The surface this nanobody covers is a patchwork of strands and loops, with hydrophobic and charged side chains lying close together. It belongs to a cupin type-2 domain-containing protein from Streptomyces. Every structure and outcome here comes from prediction, and none from an assay.

Target sequence: MYSDDVDSTLLANGTVDAGLSVRTRGRTRVALHRIDVPAGADSGWHYHPGPVIAVVASGTVTRTLADGTVQTTGAGGVIVELEGPDRVHHFHNYGPRPLTIYALYLPPADAPLFCPAPAPDQTPGPDRPDSEPGSR

Starting nanobody, numbered sequentially rather than by an antibody scheme: QVQLVESGGALVQPGGSLRLSCAASGFTSSPGVMRWYRQAPGKEREWVAGMYRFFNIISYEDSVKGRFTISRDDARNTVYLQMNSLKPEDTAVYYCNVDSLREYWGQGTQVTVSS

Folding the sequences together gives this model.
């Protein structure tokens, strides 16, 4: 079957009940990721240099925050992550099926999309180096 | 219980190649961040390479770019470091590191580059 029409696809859809306000300063990079997370996979601990808005398209993500708070977000849910090294978090797919997230990143133009960070509850090891670069 | 076991370290001549392996067991989840570190005698442990699966990113320390390659075999739950064009300055104990909800380390494998 062949079609000549515009082909558009709604990738993800969600609602934020409280108002949504996101601000950046200066030159901003805008990146959109589709993230497919296999069952049992995780993100490692990290933070973002700029705000991130994510919509869960399918599956359920478990998000662990720096203070140990655990939140779950299913399909149609929206995750808003504010920037800064004090807002480290960890994503995990504890479900039996793949998780799909669409994430919009708004970092400063020369900053990476995410910065790896130590686990907040772990006693720092004597050998953890601080030289690991973030992604570009 | 979680374990990381490195292997593949050896004595090799300058210009040679080695492949290190890090076998992971006991994880209830598939780790999203997997790294290699190394520690030379009398020096602090330094980061070498990282694989950041959630974000589809691989990153290397400047002195190893183009010579070393990190990779993963999900079926074997194993991380590799392919080291090419080895130099005496690459002599070190190489450590596997996994970041999940906690950080885990292997016991290390010795690489010696010597004529």
């Amino acid at each position: 079957m062949y079609s000549d029409d515009v082909d558009s696809t709604l990738l993800a859809n969600g609602t934020v009940d409280a108002g949504l306000s996101v601000r950046t300063r200066g030159r901003t990079r805008v990146a959109l990721h589709r993230i497919d997370v296999p069952a049992g996979a995780d993100s490692g601990w990290h933070y973002h240099p700029g705000p991130v808005i994510a919509v869960v398209a399918s599956g359920t993500v478990t998000r662990t925050l720096a203070d140990g708070t655990v939140q779950t977000t299913g399909a149609g849910g929206v995750i808003v992550e504010l920037e800064g090294p004090d807002r480290v978090h960890h994503f995990h797919n504890y479900g039996p099926r793949p998780l799909t997230i669409y994430a919009l990143y708004l970092p400063p133009a020369d900053a990476p999309l995410f910065c790896p960070a130590p686990a907040p509850d772990q006693t720092p090891g004597p050998d953890r180096p601080d030289s690991e670069p973030g992604s570009r | 219980q979680v374990q990381l076991v490195e292997s593949g370290g050896a004595l090799v001549q300058p210009g040679g190649s080695l492949r290190l392996s890090c076998a992971a067991s006991g994880f209830t989840s598939s780790p999203g961040v997997m790294r290699w570190y190394r520690q030379a005698p009398g020096k602090e442990r330094e980061w070498v390479a990282g694989m950041y699966r959630f974000f589809n990113i691989i990153s290397y320390e400047d002195s190893v770019k183009g010579r070393f390659t990190i990779s993963r075999d999900d079926a074997r739950n194993t991380v590799y470091l392919q080291m090419n064009s080895l130099k005496p300055e690459d002599t070190a104990v190489y450590y596997c590191n996994v970041d999940s909800l906690r950080e885990y380390w292997g016991q290390g494998t010795q690489v010696t580059v010597s004529s």

In the starting design, the first lead, CDR1 pairs its backbone with target Gly40 and Asp42. CDR2 lays hydrophobic side chains against target Ile35, Val37, Phe91 and Phe114, while CDR3 reaches Trp45, His90 and Arg128. All mutations are in the binder.

In the first trial, p.Ser100Thr/p.Leu101Phe is predicted to reduce affinity sharply compared with the current lead. Ser100 hydrogen-bonds to target Asp42 and, through its backbone, His90, while Leu101 rests against target Thr64 and His90. The variant has no reliable pose. The added bulk may crowd CDR3, but neither mutation can be blamed alone.

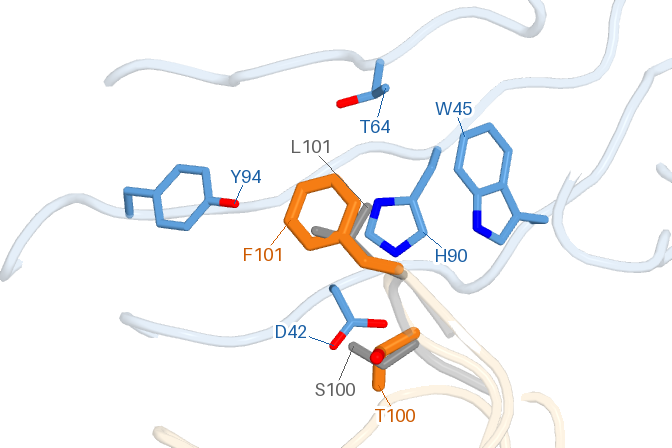
The p.Ser100Thr/p.Leu101Phe site with target Asp42, Trp45, Thr64 and His90, showing old side chains in gray, new ones in orange and target residues in blue. Here and below, any dashes link polar atoms that lie close in one sampled model; only those that persist from model to model count as bonds in the text.

For p.Gly32Tyr/p.Phe55Gly, predicted binding is greatly weakened. Gly32 forms a backbone pairing with target Asp42, and Phe55 lies against target His46 and Phe114. The variant, which cannot be placed with confidence, adds a ring at a close backbone contact and removes another from a hydrophobic one.

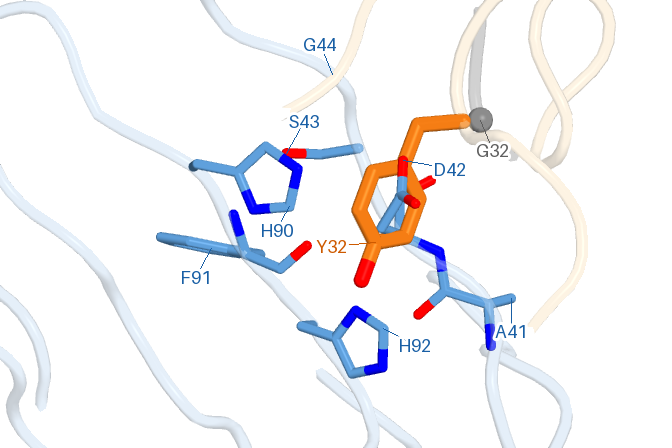
The p.Gly32Tyr mutation, laid onto the earlier design's pose, near target Ala41, Asp42 and Ser43.

Tested alone, p.Gly32Tyr yields a severely impaired binder in the prediction, again without a dependable pose. This mutation is thus damaging by itself, probably because the approach to target Asp42 relies on glycine's small size or backbone freedom.

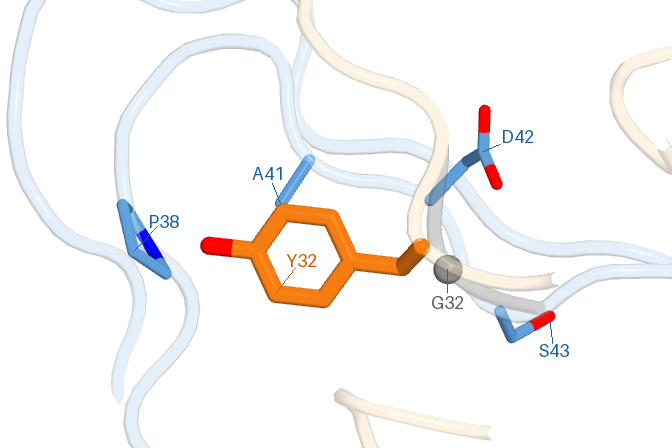
The p.Gly32Tyr site with target Pro38, Ala41, Asp42 and Ser43.

Relative to the current lead, p.Ser100Val makes a poorer predicted binder, with an uncertain pose. Valine lacks the hydroxyl that serine offers target Asp42. Threonine kept a hydroxyl in the earlier pair, however, so the branching both residues share may also matter.

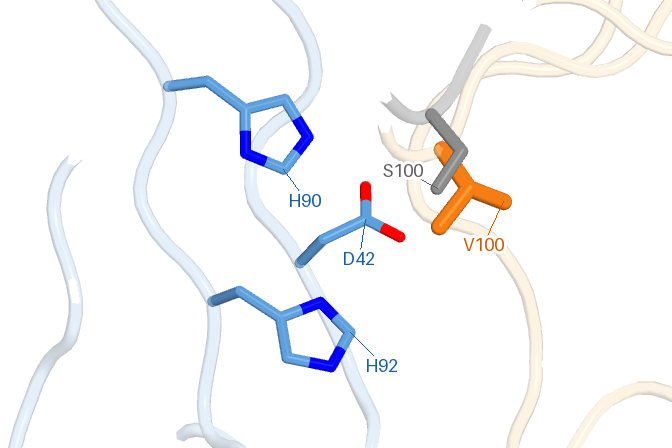
The p.Ser100Val site with target Asp42, His90 and His92.

The pair p.Arg35Asn/p.Asp99Glu is expected to lower affinity substantially. Arg35 forms a salt bridge with target Glu132, and Asp99 sits against target Gly44. Asparagine gives up the positive charge, while glutamate lengthens a side chain already touching the target. No trustworthy pose emerges to separate these effects.

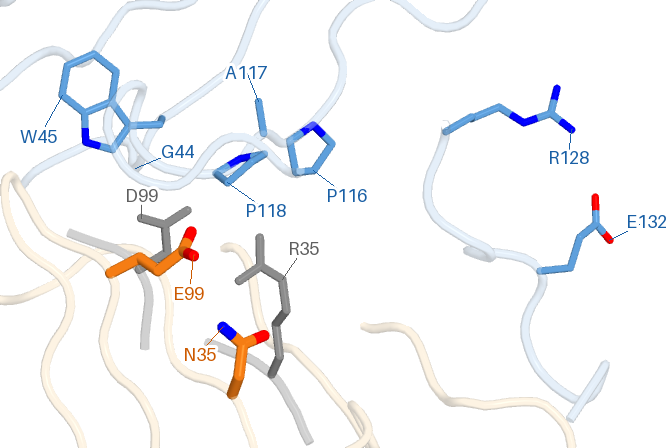
The p.Arg35Asn/p.Asp99Glu sites with target Gly44, Trp45, Arg128 and Glu132.

With p.Leu101Arg, modelled binding weakens and the pose becomes doubtful. Leucine's backbone hydrogen bond to target Trp45 remains possible in principle, so the likelier difficulty is fitting a long, charged side chain beside target Thr64 and His90.

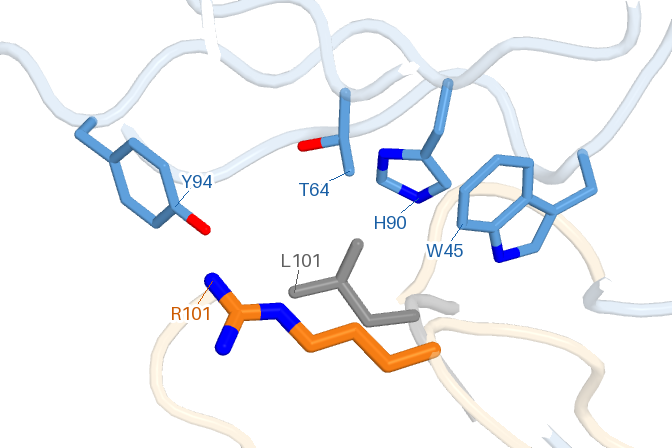
The p.Leu101Arg mutation, laid onto the earlier design's pose, near target Trp45, Thr64 and His90.

The computed verdict on p.Pro31Asp/p.Ser100Ile is a heavily impaired binder, with no settled placement. Pro31 only grazes target Asp42, but aspartate would bring a like charge near it. Isoleucine puts another branched residue at position 100. Either could be responsible.

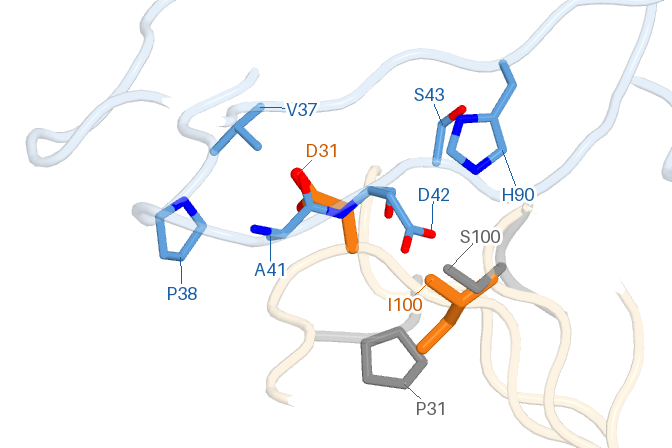
The p.Pro31Asp/p.Ser100Ile mutations, laid onto the earlier design's pose, near target Ala41, Asp42 and His90.

The pair p.Leu101Gly/p.Arg102Lys makes a better predicted binder and becomes the current lead. Gly101 gives up leucine's contacts with target Thr64 and His90, but its backbone now bonds to Asp42 as well as Trp45. Lys102, like the arginine before it, only brushes target Gln122. Binder Ser100 loses its hydrogen bond to Asp42, and Gly32 loses one while retaining its backbone pairing. A more flexible CDR3 may settle better against the target, although glycine's contribution is not isolated.

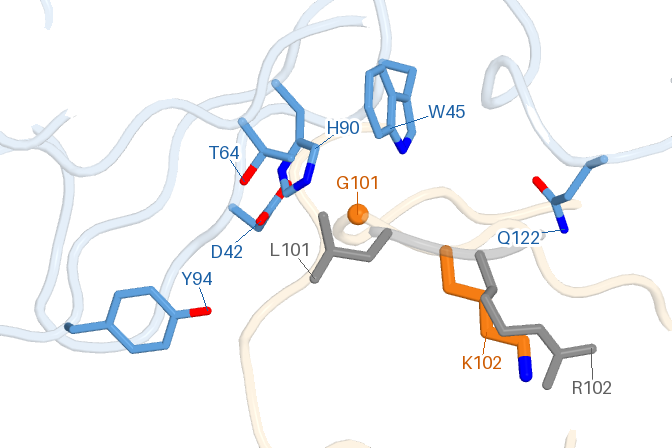
The p.Leu101Gly/p.Arg102Lys sites with target Asp42, Trp45, His90 and Gln122.

Compared with this new lead, p.Arg35Gln is predicted to reduce affinity drastically, leaving no credible pose. Neutral glutamine cannot replace the salt bridge to target Glu132. That pairing appears to outweigh any repulsion between binder Arg35 and nearby target Arg128.

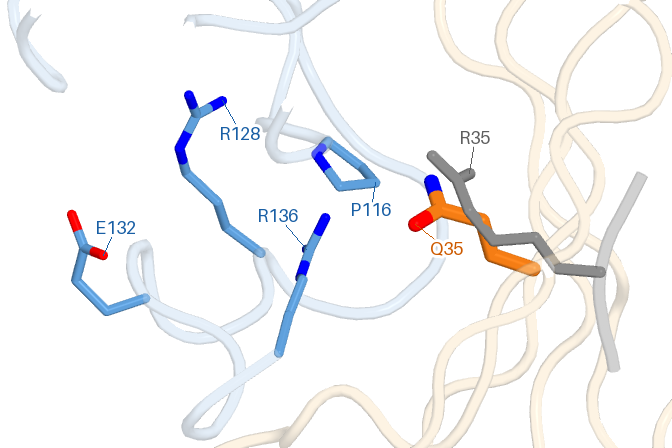
The p.Arg35Gln site with target Pro116, Arg128, Glu132 and Arg136.

For p.Ser29Phe, the prediction is weaker binding. In the current lead, Ser29 only skims target Gly40 and His92, and phenylalanine finds no lasting partner. The ring gains nothing, but the contacts do not explain the loss.

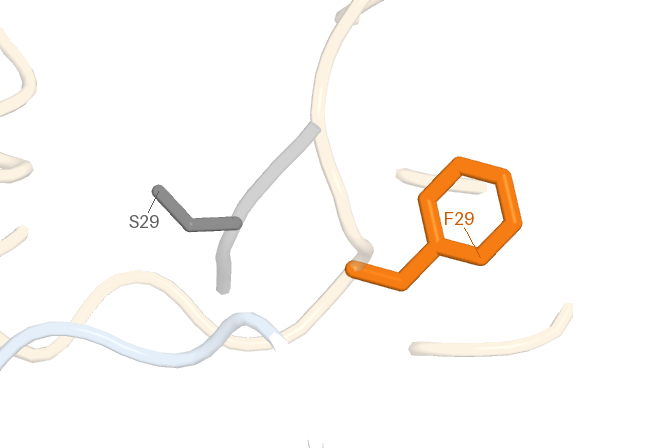
The p.Ser29Phe site, with the old binder laid onto the new pose and no target residue close enough to draw.

The p.Tyr52Trp/p.Asp99Thr variant is modelled as a greatly impaired binder whose position is unresolved. Tyr52 lies against target Phe114 and Pro116 and hydrogen-bonds to Glu132. Asp99 touches target Gly44 and, in this lead, bonds to the backbone of Trp45. Tryptophan may be too large, or threonine may miss that backbone bond.

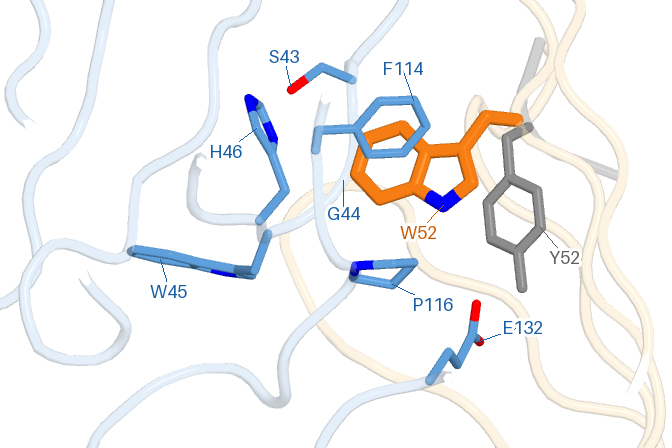
The p.Tyr52Trp site with target Phe114, Pro116 and Glu132.

Introducing p.Ile57Leu/p.Asp99Tyr gives a far poorer predicted binder, again with no firm pose. Ile57 contacts target Phe114, Gly134 and Ser135. Leucine is a conservative replacement, whereas tyrosine puts a ring where aspartate fits against target Gly44 and Trp45. Position 99 is the likelier culprit, but it is not tested alone.

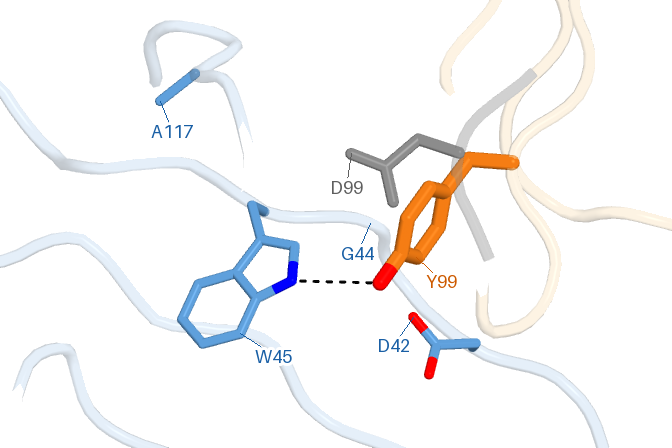
The p.Asp99Tyr site with target Asp42, Gly44, Trp45 and Ala117.

The mutation p.Ile57Glu is predicted to enhance affinity and is carried forward. Glutamate retains the contact with target Phe114 but releases Gly134 and Ser135, while binder Tyr52 gains packing against target Glu132. No salt bridge appears for Glu57, so the contacts leave the gain largely unexplained.

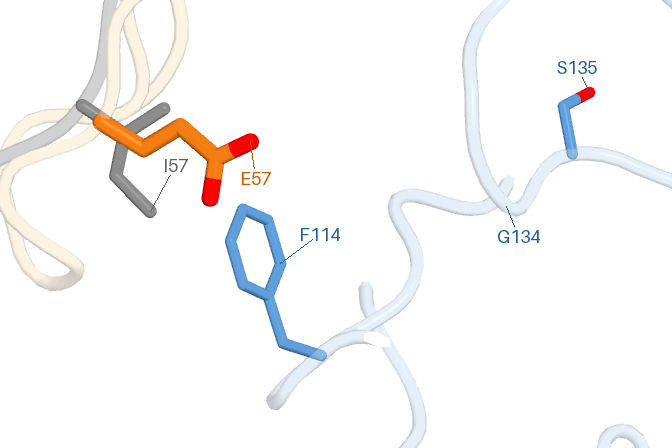
The p.Ile57Glu site with target Phe114, Gly134 and Ser135.

Retested on the current lead, p.Gly32Tyr weakens predicted binding. This time a pose is available: tyrosine leans on target Pro38 and Ala41, but the position's backbone pairing with Asp42 disappears. Binder Ser30 also loses its backbone bonds to target Gly40 and Asp42. New contacts from binder Ser29 and Phe55 apparently cannot compensate.

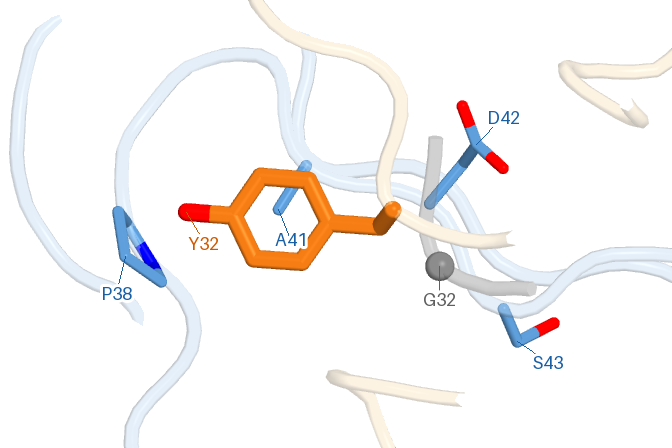
The p.Gly32Tyr site with target Pro38, Ala41, Asp42 and Ser43.

The prediction for p.Phe55Tyr is an impaired binder. Phenylalanine here touches target His46, His48, Tyr105 and Phe114. Tyrosine keeps the last two, adds His33 and hydrogen-bonds to His46. Elsewhere, binder Ser30 loses its backbone pairing with target Gly40, and binder Tyr37 its hydrogen bond to target Arg128. Accommodating the hydroxyl may shift the binder at a cost greater than the new bond repays.

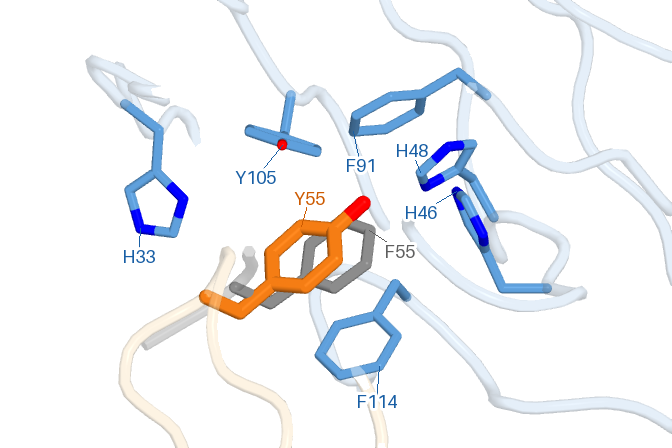
The p.Phe55Tyr site with target His33, His46, His48, Tyr105 and Phe114.

Relative to the current lead, p.Tyr52Ile/p.Phe55Ile makes a better predicted binder and is retained. Ile52 keeps target Phe114 and Pro116, trading the Glu132 contact and hydrogen bond for Ser135. Ile55 keeps target Tyr105 and Phe114, exchanging His46 and His48 for His33 and Ser135. Binder Val33 gains target Pro116, while Glu57 leaves Phe114 and Ser30 leaves Ala41. Smaller hydrophobic side chains may let CDR2 fit more closely, but the credit belongs to the pair.

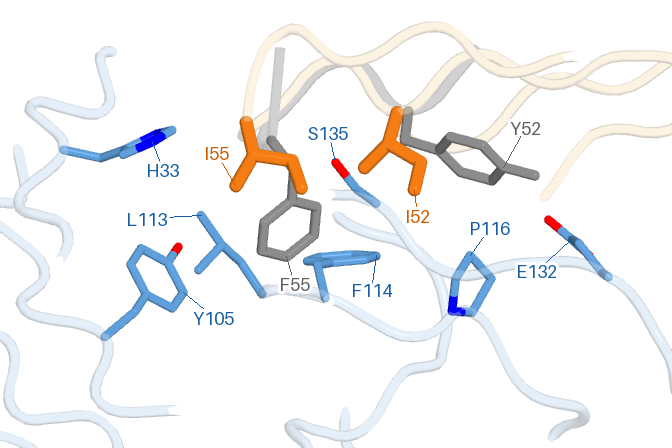
The p.Tyr52Ile/p.Phe55Ile sites with target His33, Tyr105, Phe114, Pro116 and Ser135.

The best design overall carries p.Tyr52Ile/p.Phe55Ile/p.Ile57Glu/p.Leu101Gly/p.Arg102Lys. It is predicted to bind far better than the starting nanobody, with a confidently modelled interface.

Final sequence: QVQLVESGGALVQPGGSLRLSCAASGFTSSPGVMRWYRQAPGKEREWVAGMIRFINEISYEDSVKGRFTISRDDARNTVYLQMNSLKPEDTAVYYCNVDSGKEYWGQGTQVTVSS

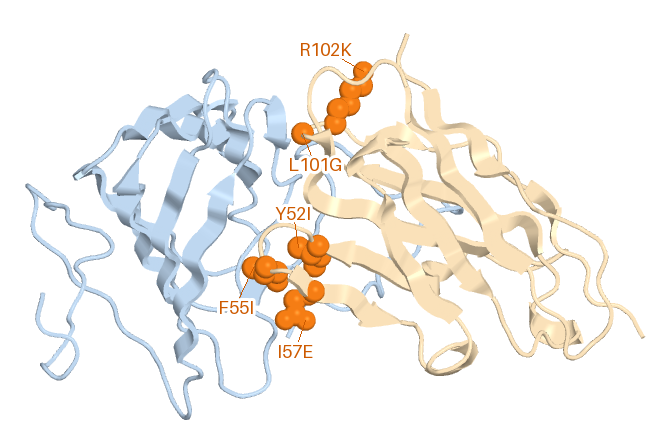
The whole final complex, with the target in pale blue, the binder in pale orange and side chains that differ from the start as orange spheres.

The predictions favor a binder that brings its backbone close to target Gly40, Asp42 and Trp45, using Ser30, Gly32 and Gly101, with Asp99 and a small, unbranched Ser100 alongside. They favor compact hydrophobic residues at binder positions 52 and 55 around target Phe114, and glutamate at 57, which ends up beside target Ser135 and Arg136. Binder Phe54, never varied, covers target Ile35, Val37 and Phe91.

Along the target's charged loop, the predictions favor keeping binder Arg35 opposite Glu132. The final model also pairs binder Arg45 with target Asp127 and binder Glu103 with target Arg128, though neither is tested. They disfavor a neutral amide at binder position 35, bulky rings at 29 and 32, tyrosine at 55, branching at 100 and long side chains at 101. Replacing Asp99 also looks risky, although that evidence comes only from paired mutations.